Computed changes in a 77-residue minibinder against an actinobacterial NodB homology domain-containing protein

The target was a NodB homology domain-containing protein from Actinomycetes. Domains of this family are best known from enzymes that remove acetyl groups from polysaccharides. The binder was a minibinder of 77 residues, built largely from β-strands joined by loops. The two starting sequences were as follows.

Target sequence: MTGSRPPAVRLRHLAAPLFALTVTLAAASPAGASTGHPTPTIVDTARGHGTVVSYTFDDGPNPVDTPRLLAVLRARHVRAVFCVQGDHAREYPALVRRIAAEGHLLCNHSLKHDDLGTWTVDQIRADLLATNAAIRAAVPHAHIPYFRAPFGSWGATPEVAAGLGMQPLGWRLAITDWEPPGTDELVRRLMDGITPGAVVLMHDGGGDRSQTVEAVNRTIPLLRAAGYRFTLPARGH

Starting binder sequence: MAKTLFIQQIGKDSLKVYDEKGKELKISESGIFPNEDNPDEIVVYFVYKDDYVGGYYNLKTKKLISFNPDYDLEAVE

Predicted structure:
């Protein structure tokens, strides 16, 4: 028994604006900000102008490679998009919370990674809603601004995703890191294949992604030396 | 039922956290990040009992919404 009774006065500070993020929220440029409503257009470009690139990762979370990838991204000060499977979000809710907590954006990648390309609108809507519910069971009120169709098999998914508030997210460069071809080859594919404005498709789940993690770690400083800035994918507007 | 924790910003990206009785809790890391998709919102987090606890804080409405189902969060001065 502590004998200390009245923290209640401190606990009653409900109206004060207690958090400040200094300055870096410069009024978003109307052209450079991702402030529009999602559209059924499949986006494959990074936000901003000039030599920008976005890294994106499908099929996670994975208990081995996702934490290692998150550590690399944090150390390198890069924010990315994680297109998570709903069943993996159910299995690893703490990793979904870490993705959100470390400032990354979430993306719906279907419930079980089914090929949605021939599904009806109603079947797609049910799957995407169930996936969002799985993510929000881990992260209540999660922002889920993107959707990416498994296998790039879009079918009717772009319209359904946009209607649910999610931007269909494609890619300009896929490096097929799931083969896997070896870390040096992944580095080569990234350095040779990235062009200004690229959204890059990689994976943090669906198999051993240790090569992807190391390629991300090696290529971030190389791309910065080549004049690239890391941004997030565009949204419609 | 979710427990209420009280969070206080003590630096640019650092926090103190208290329970309902005013006891300061031990946390292993904390951070504050912009929401790159919503300029009116920040992400505030800390690690407590090996889990990520935190939420979305809206700079205009001053509402803090927890993203961990085990905890509700309130900001304090």
């Amino acid at each position: 028994m502590t004998g200390s009774r009245p923290p209640a006065v401190r606990l009653r500070h409900l109206a004060a604006p207690l958090f400040a993020l200094t300055v870096t929220l410069a009024a978003a440029s109307p052209a450079g900000a991702s402030t529009g409503h999602p559209t059924p257009t499949i986006v494959d470009t990074a936000r901003g102008h000039g030599t920008v690139v976005s890294y994106t990762f499908d099929d996670g979370p994975n208990p081995v490679d996702t934490p290692r990838l998150l550590a690399v991204l944090r150390a390198r000060h890069v924010r990315a998009v994680f297109c998570v499977q709903g069943d993996h979000a159910r299995e690893y809710p703490a990793l979904v919370r870490r993705i959100a907590a470390e400032g990354h954006l979430l993306c719906n990648h279907s419930l079980k990674h089914d090929d949605l390309g021939t599904w009806t609108v109603d079947q797609i809507r049910a799957d995407l809603l169930a996936t969002n519910a799985a993510i929000r069971a881990a992260v209540p009120h999660a922002h889920i601004p993107y959707f990416r169709a498994p296998f790039g098999s879009w079918g009717a998914t772009p319209e359904v995703a946009a209607g649910l508030g999610m931007q269909p997210l494609g890619w300009r460069l896929a490096i097929t890191d799931w083969e896997p071809p070896g870390t040096d080859e992944l580095v080569r594919r990234l350095m040779d294949g990235i062009t200004p404005g690229a959204v890059v498709l990689m994976h943090d789940g669906g198999g051993d992604r240790s090569q992807t993690v190391e390629a991300v770690n090696r290529t971030i400083p190389l791309l910065r030396a080549a004049g690239y800035r890391f941004t997030l994918p565009a949204r419609g507007h | 039922m979710a427990k209420t924790l009280f969070i206080q910003q003590i630096g640019k990206d650092s926090l103190k956290v208290y329970d309902e009785k005013g006891k300061e809790l031990k946390i292993s890391e904390s951070g504050i990040f912009p929401n790159e998709d919503n300029p009116d919102e920040i992400v505030v987090y800390f690690v407590y009992k090996d889990d990520y606890v935190g939420g979305y804080y809206n700079l205009k409405t001053k509402k803090l919404i927890s993203f961990n189902p085990d905890y509700d969060l309130e900001a304090v001065e």

The site on the target combined two kinds of surface. One was a greasy stretch near the start of the chain, running from L14 to L25, with F19 as its most prominent side chain. The other was polar and rich in arginine, with R47, R74, R79, R97, R98 and R235 around the small residues A100 and A101, the acid E102, and a loop from V139 to P145 that carried H141 and H143.

The starting binder met both surfaces. Its I7, Q9, L15, I42, V44, Y57 and A75 lay against the target's F19, while D37 formed salt bridges with R47 and R235, and D51 formed one with R97. E29 paired with R74 but also sat close to E102, which carries the same charge. F67, N68 and P69, in a loop near the binder's C-terminus, covered A101, V139, R97 and P140. The structures and the outcomes below were all computed, not measured, so real binding could behave differently.

The first variant carried L59→Y. L59 sat in a loop and only grazed the target's F19. Computed binding went down. The tyrosine could not be placed with confidence, so the contacts do not explain the loss. The parent remained the starting design.

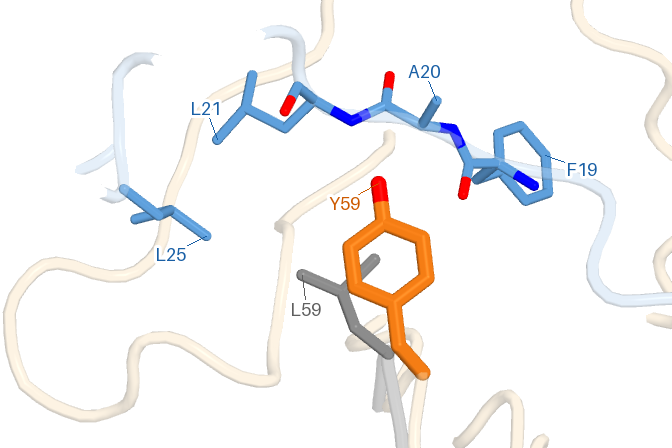
Close-up of L59→Y, the variant laid onto the earlier design's pose, with the old side chain in gray, the new one in orange and the target's F19, A20, L21 and L25 in blue. These views use one predicted model apiece and draw its polar contacts as dashes; the text goes by what most predictions agree on, which may be fewer bonds.

The next variant paired E36→I with F67→R. E36, in a loop, hydrogen-bonded through its backbone to the target's R47 and lay against L232, while F67 covered A101 and V139. This pair also sent computed binding down, and the parent was kept. Neither new side chain had a reliable position. A likely contributor is charge, since F67→R brought a positive side chain to a site already rich in arginine, but the two changes were not separated.

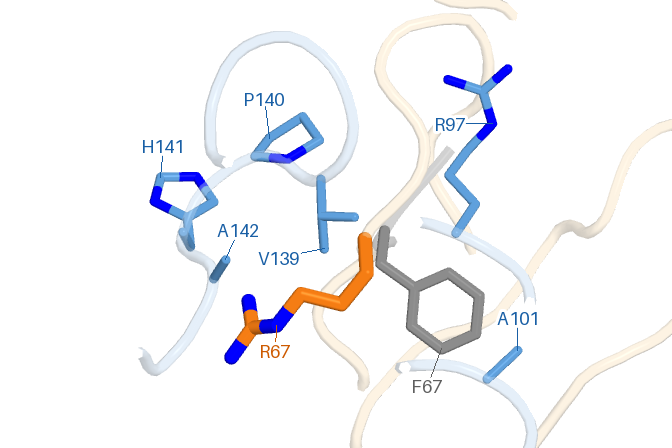
Close-up of F67→R, with the target's R97, A101, V139, P140, H141 and A142.

E20→S and Y57→E were then made together. E20 was a loop residue with no steady contact, and Y57, on the fifth strand, packed against the target's F19. Computed binding stayed about level, and the parent did not change. The binder shifted in its pose, E57 found no lasting partner, and Q9 also lost its packing on F19. The contacts do not show what made up for these losses.

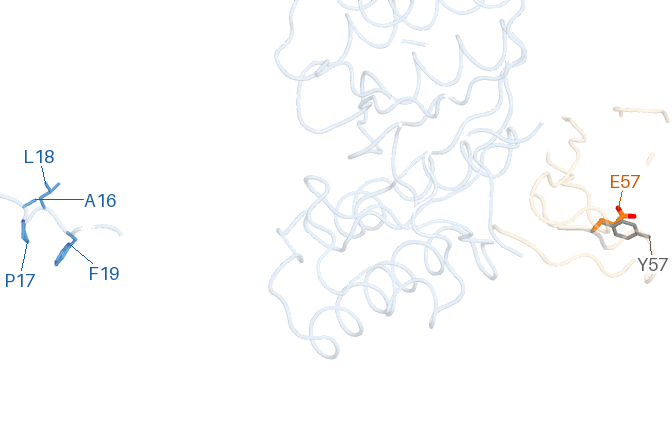
Close-up of Y57→E, with the target's A16, P17, L18 and F19.

A single change followed, N68→H. N68 lay in the loop near the C-terminus and rested on the target's R97. Here computed binding went up, and N68→H was carried into the new parent. H68 still rested on R97. The likely gain is that histidine's aromatic ring suits an arginine side chain better than the smaller asparagine does. The pose also shifted: P34 gained a backbone hydrogen bond to R79, and Q9 let go of F19.

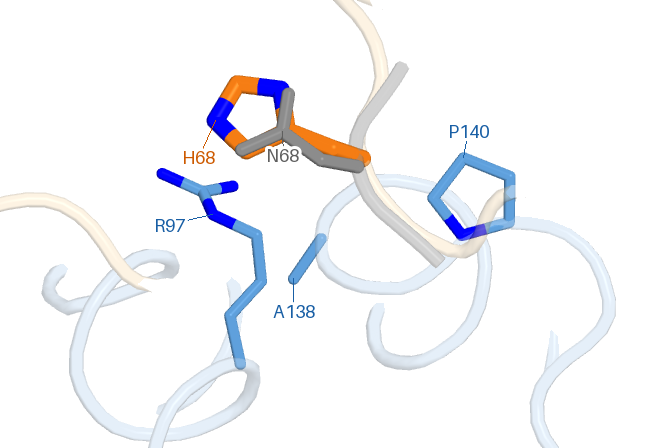
Close-up of N68→H, with the target's R97, A138 and P140.

Three changes came together in the next variant: S66→I, F67→N and A75→E. S66 lightly touched the target's P140 and H141, F67 packed on A101 and V139, and A75 came near H13 and L14. Computed binding fell, and the parent stood. N67 now packed on V139 and H141, and its side chain hydrogen-bonded to the backbone of H141. Elsewhere, P34 lost its packing on R79, and E75 had only a slight contact with L11. An acid beside the greasy N-terminal stretch may have been unfavourable, though the drop cannot be assigned to any one change.

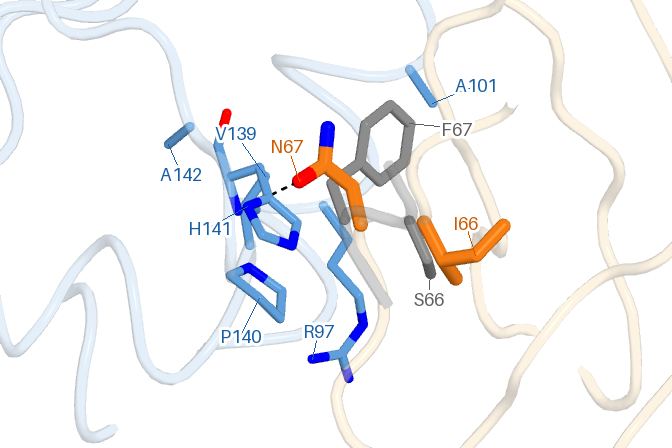
Close-up of F67→N and S66→I, with the target's R97, A101, V139, P140, H141 and A142.

P34→L and D51→N were tried next. P34 packed on the target's L25 and R79 and hydrogen-bonded to R79 through its backbone, while D51 held a salt bridge with R97. The pair left computed binding roughly where it was, so the parent was unchanged. L34 kept the backbone bond but not the packing, and the neutral N51 lost the salt bridge. Y52 also came away from R97. New packing of Q9 on L18 and of I42 on F19 may have offset these losses.

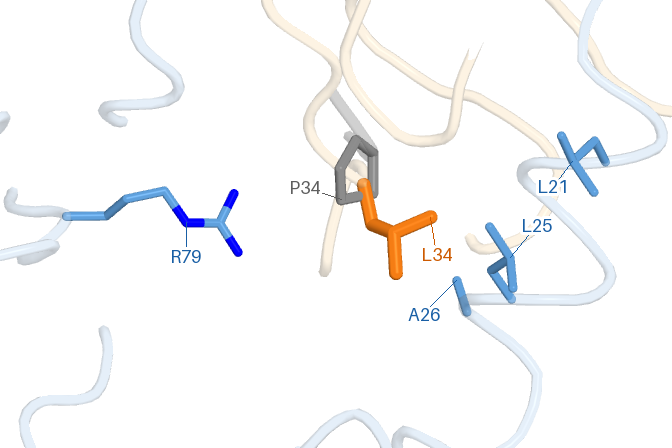
Close-up of P34→L, with the target's L21, L25, A26 and R79.

In the following variant, Y45→S was combined with L59→Y. Y45, on the fourth strand, packed on the target's A101 and hydrogen-bonded to R74, and L59 had no steady contact. Computed binding went up, and both changes passed into the parent. S45 still packed on A101, and its side chain now hydrogen-bonded to that residue's backbone. Y59 packed on F19, T22 and V23 and hydrogen-bonded to T22. The backbones of E29 and S30 took up hydrogen bonds to R74, while P34 lost its bond to R79. The new polar contacts may have helped, but L59→Y alone had lowered computed binding in the starting design, so its share here is uncertain.

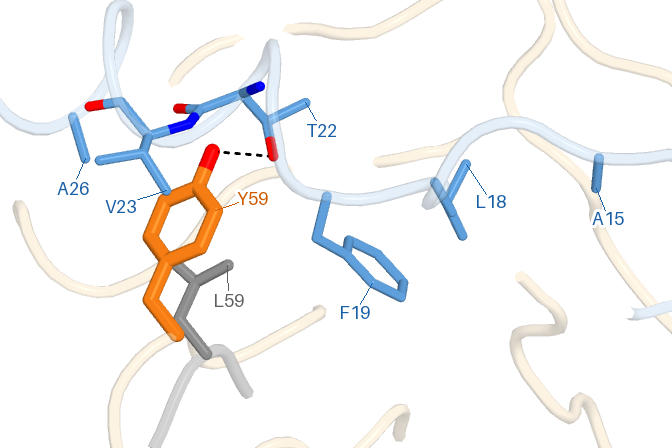
Close-up of L59→Y, with the target's A15, L18, F19, T22, V23 and A26.

V43→I was then made alone. V43, on the fourth strand, packed on the target's A101. Computed binding hardly moved, and the parent was retained. I43 held the same contact. F33 gained packing on A101 and E36 on R79, while F67 lost its contact with A100. Valine and isoleucine are both greasy and close in size, which probably explains the small effect.

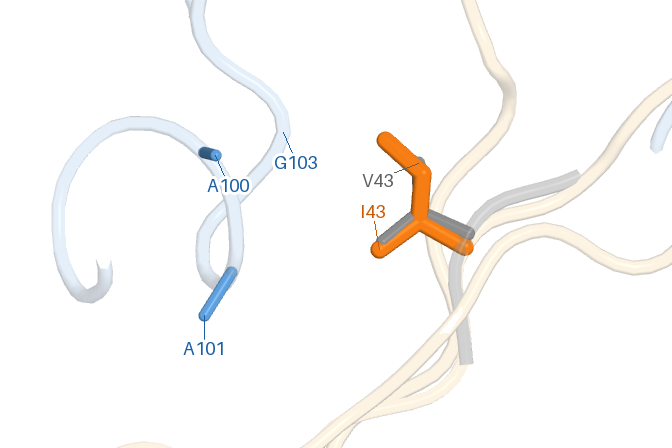
Close-up of V43→I, with the target's A100, A101 and G103.

The next variant joined M1→S to F67→P. M1 had no steady contact, whereas F67 packed on the target's A100, A101 and V139. Computed binding went down by a wide margin, and the parent was kept. Neither new residue could be placed with confidence. Proline is smaller than phenylalanine and restricts the backbone, so it may have upset this loop, although M1→S changed at the same time.

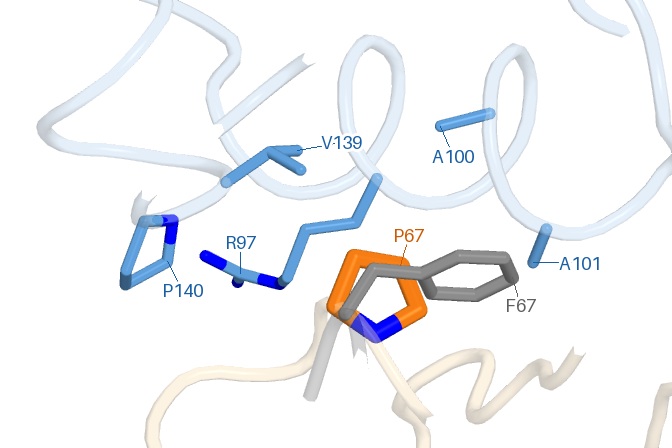
Close-up of F67→P, with the target's R97, A100, A101, V139 and P140.

Position 67 changed again in a variant with I7→V and F67→N. I7, on the first strand, had no steady contact in this parent, and F67 made the same contacts as before. This time computed binding rose, and the parent took on both changes. N67 packed on V139 and H141, and its side chain hydrogen-bonded to the backbone of H141. That polar contact may have outweighed the lost aromatic packing, as well as the loss of the salt bridge between E29 and R74. The same asparagine had been part of a variant that did worse, so its benefit may depend on what accompanies it.

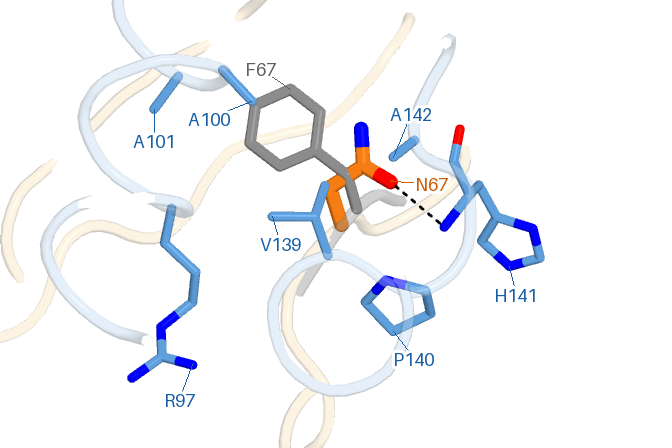
Close-up of F67→N, with the target's R97, A100, A101, V139, P140, H141 and A142.

N35→Y was next combined with Y56→M. N35 was a loop residue without a steady contact, and Y56, on the fifth strand, lightly touched the target's H141, A142 and H143. Computed binding dropped sharply, and the parent remained in place. Y35 in fact gained a great deal, packing on H77, V78, R79, E102 and H104 and hydrogen-bonding to H104 and to the backbone of E102. M56 touched nothing steadily. The binder had moved, E36 traded its bond to R47 for new ones to H77 and R224, and P34 left R79. The bulky tyrosine may have forced this shift, at the expense of contacts the parent relied on.

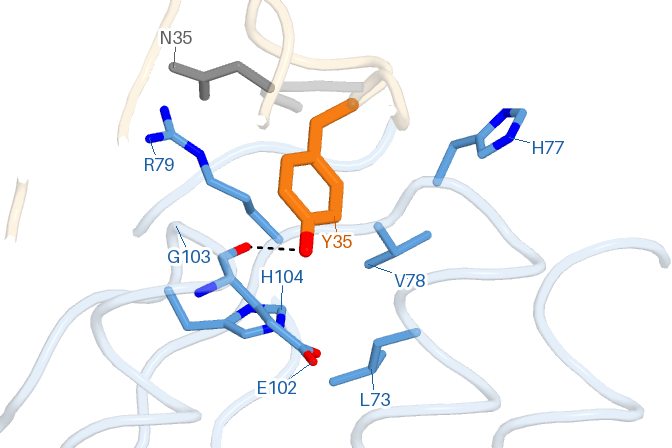
Close-up of N35→Y, the old binder laid onto the new pose, with the target's L73, H77, V78, R79, E102, G103 and H104.

Another triple variant carried Q9→P, D51→E and E77→L. In the parent, Q9 packed on the target's F19, D51 formed a salt bridge with R97, and E77 packed on R12. Computed binding went far down, leaving the parent as it was. P9 touched T22 instead of F19, E51 lost the salt bridge despite keeping its charge, and L77 made only a backbone-to-backbone hydrogen bond with A16. Proline fits poorly within a β-strand, which may have contributed, but the three effects cannot be separated.

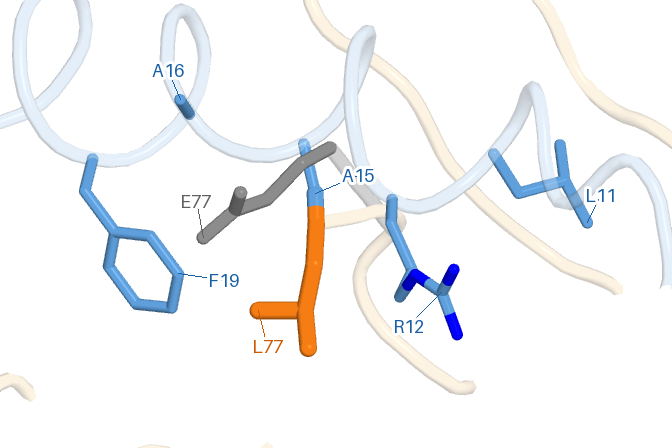
Close-up of E77→L, the old binder laid onto the new pose, with the target's L11, R12, A15, A16 and F19.

K3→E, V43→I and Y59→L were then introduced together, the third restoring the original leucine. K3 had no steady contact, V43 packed on the target's A101, and Y59 packed on F19. Computed binding went up, and all three changes entered the parent. I43 kept its hold on A101, while E3 and L59 touched nothing steadily. The contacts therefore do not account for the gain, and V43→I had made little difference by itself.

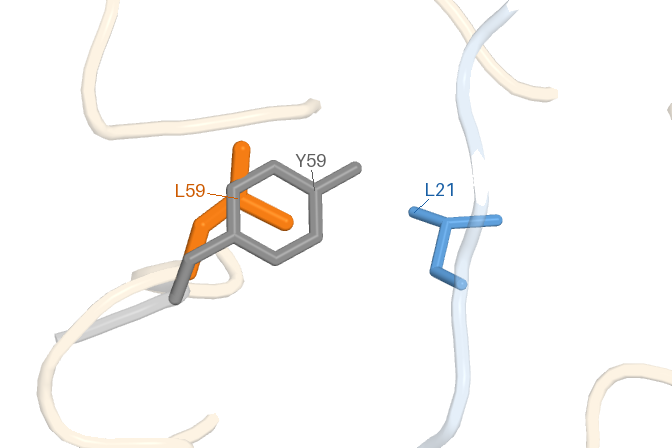
Close-up of Y59→L, the old binder laid onto the new pose, with the target's L21.

H68→E tested the loop position beside the target's R97, where H68 was packed. Computed binding fell steeply, and the parent kept its histidine. E68 had no dependable position. An acid might have been expected to attract R97, so charge alone does not explain the result; losing the aromatic ring probably mattered more.

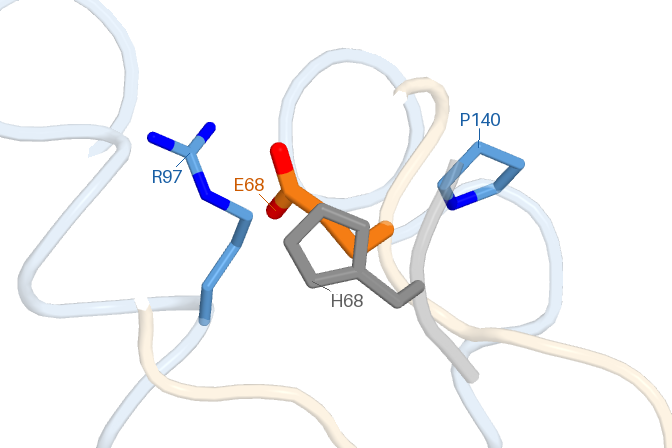
Close-up of H68→E, with the target's R97 and P140.

V7→T and A75→V were paired next. Both residues faced the target's F19, V7 only lightly and A75 more firmly. Computed binding went down, and neither change was kept. The pose shifted, and both positions lost F19. Threonine is more polar than valine, and valine is bulkier than alanine, so either change could have disturbed this greasy contact.

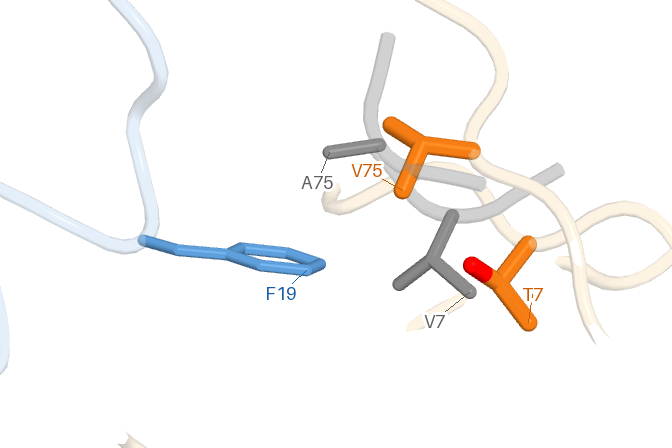
Close-up of A75→V and V7→T, with the target's F19.

K21→M and N67→D followed. K21 had no steady contact, while N67 packed on the target's V139 and H141 and hydrogen-bonded to the backbone of H141. The fall in computed binding was large, and the parent was not altered. D67 kept all of N67's contacts, and S66 even added a backbone hydrogen bond to H141, but Q9 lost F19 and Y56 lost H141. The negative charge at position 67 may have been unwelcome, though K21→M could also have contributed.

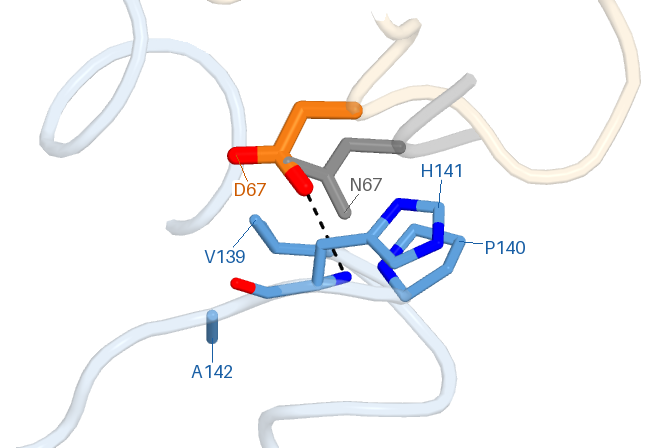
Close-up of N67→D, with the target's V139, P140, H141 and A142.

N35→A removed a loop side chain that lightly touched the target's H143. Computed binding went down, and N35 stayed in the parent. A35 had no steady contact. The small, greasy alanine cannot replace asparagine's polar group, which is a plausible cause, although the lost contact was slight.

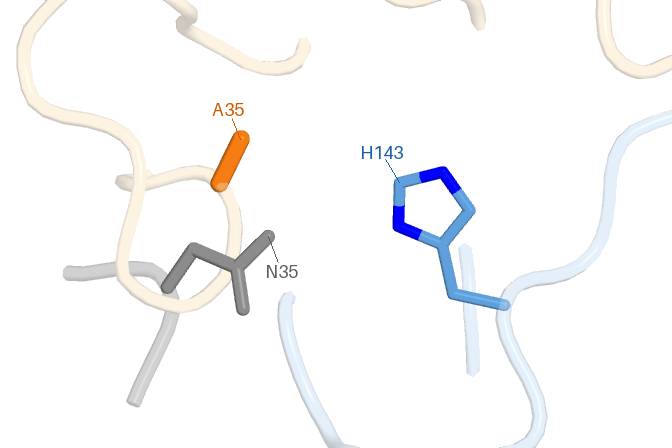
Close-up of N35→A, with the target's H143.

The best design overall was therefore the parent formed when K3→E, V43→I and Y59→L were added. It differed from the start by K3→E, I7→V, V43→I, Y45→S, F67→N and N68→H, and its computed binding was far above that of the starting design. Its interface was modelled with confidence.

Final binder sequence: MAETLFVQQIGKDSLKVYDEKGKELKISESGIFPNEDNPDEIIVSFVYKDDYVGGYYNLKTKKLISNHPDYDLEAVE

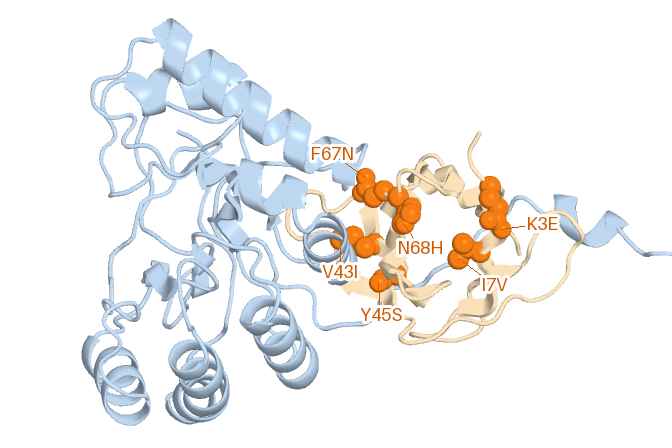
The whole final complex, with the target in pale blue, the binder in pale orange and the side chains that differ from the start shown as orange spheres.

Taken together, the predictions favor a binder that covers the greasy N-terminal stretch and also meets the arginine-rich surface beside it. Around the target's F19, the final model used Q9, I42, V44, Y57 and A75. Compact, uncharged side chains appear to suit positions 7 and 75, where threonine and valine together lowered computed binding. Y57→E cost nothing overall, so no single contact with F19 should be assumed essential.

Against the arginines, acids are the natural partners: D37 bridged R47 and R235, E36 bridged R79, and D51 bridged R97. D37 was never varied, and losing the D51 bridge alongside P34→L made little difference, so its importance is unproven. E29 remained close to the like-charged E102, a possible weakness that was not tested.

The clearest advice concerns position 68, where single changes favored histidine over both asparagine and glutamate against R97. At position 67, asparagine could bond to the backbone of H141, while variants containing arginine, proline or aspartate there all fared worse, each alongside another change. At position 45, a small polar serine suited the backbone of A101, though it arrived with L59→Y. Position 43 accepted valine or isoleucine. N35 is best left alone, since alanine by itself lowered computed binding and tyrosine, paired with Y56→M, came with a shifted pose and a much larger fall. Position 59 gave mixed results and supports no firm rule.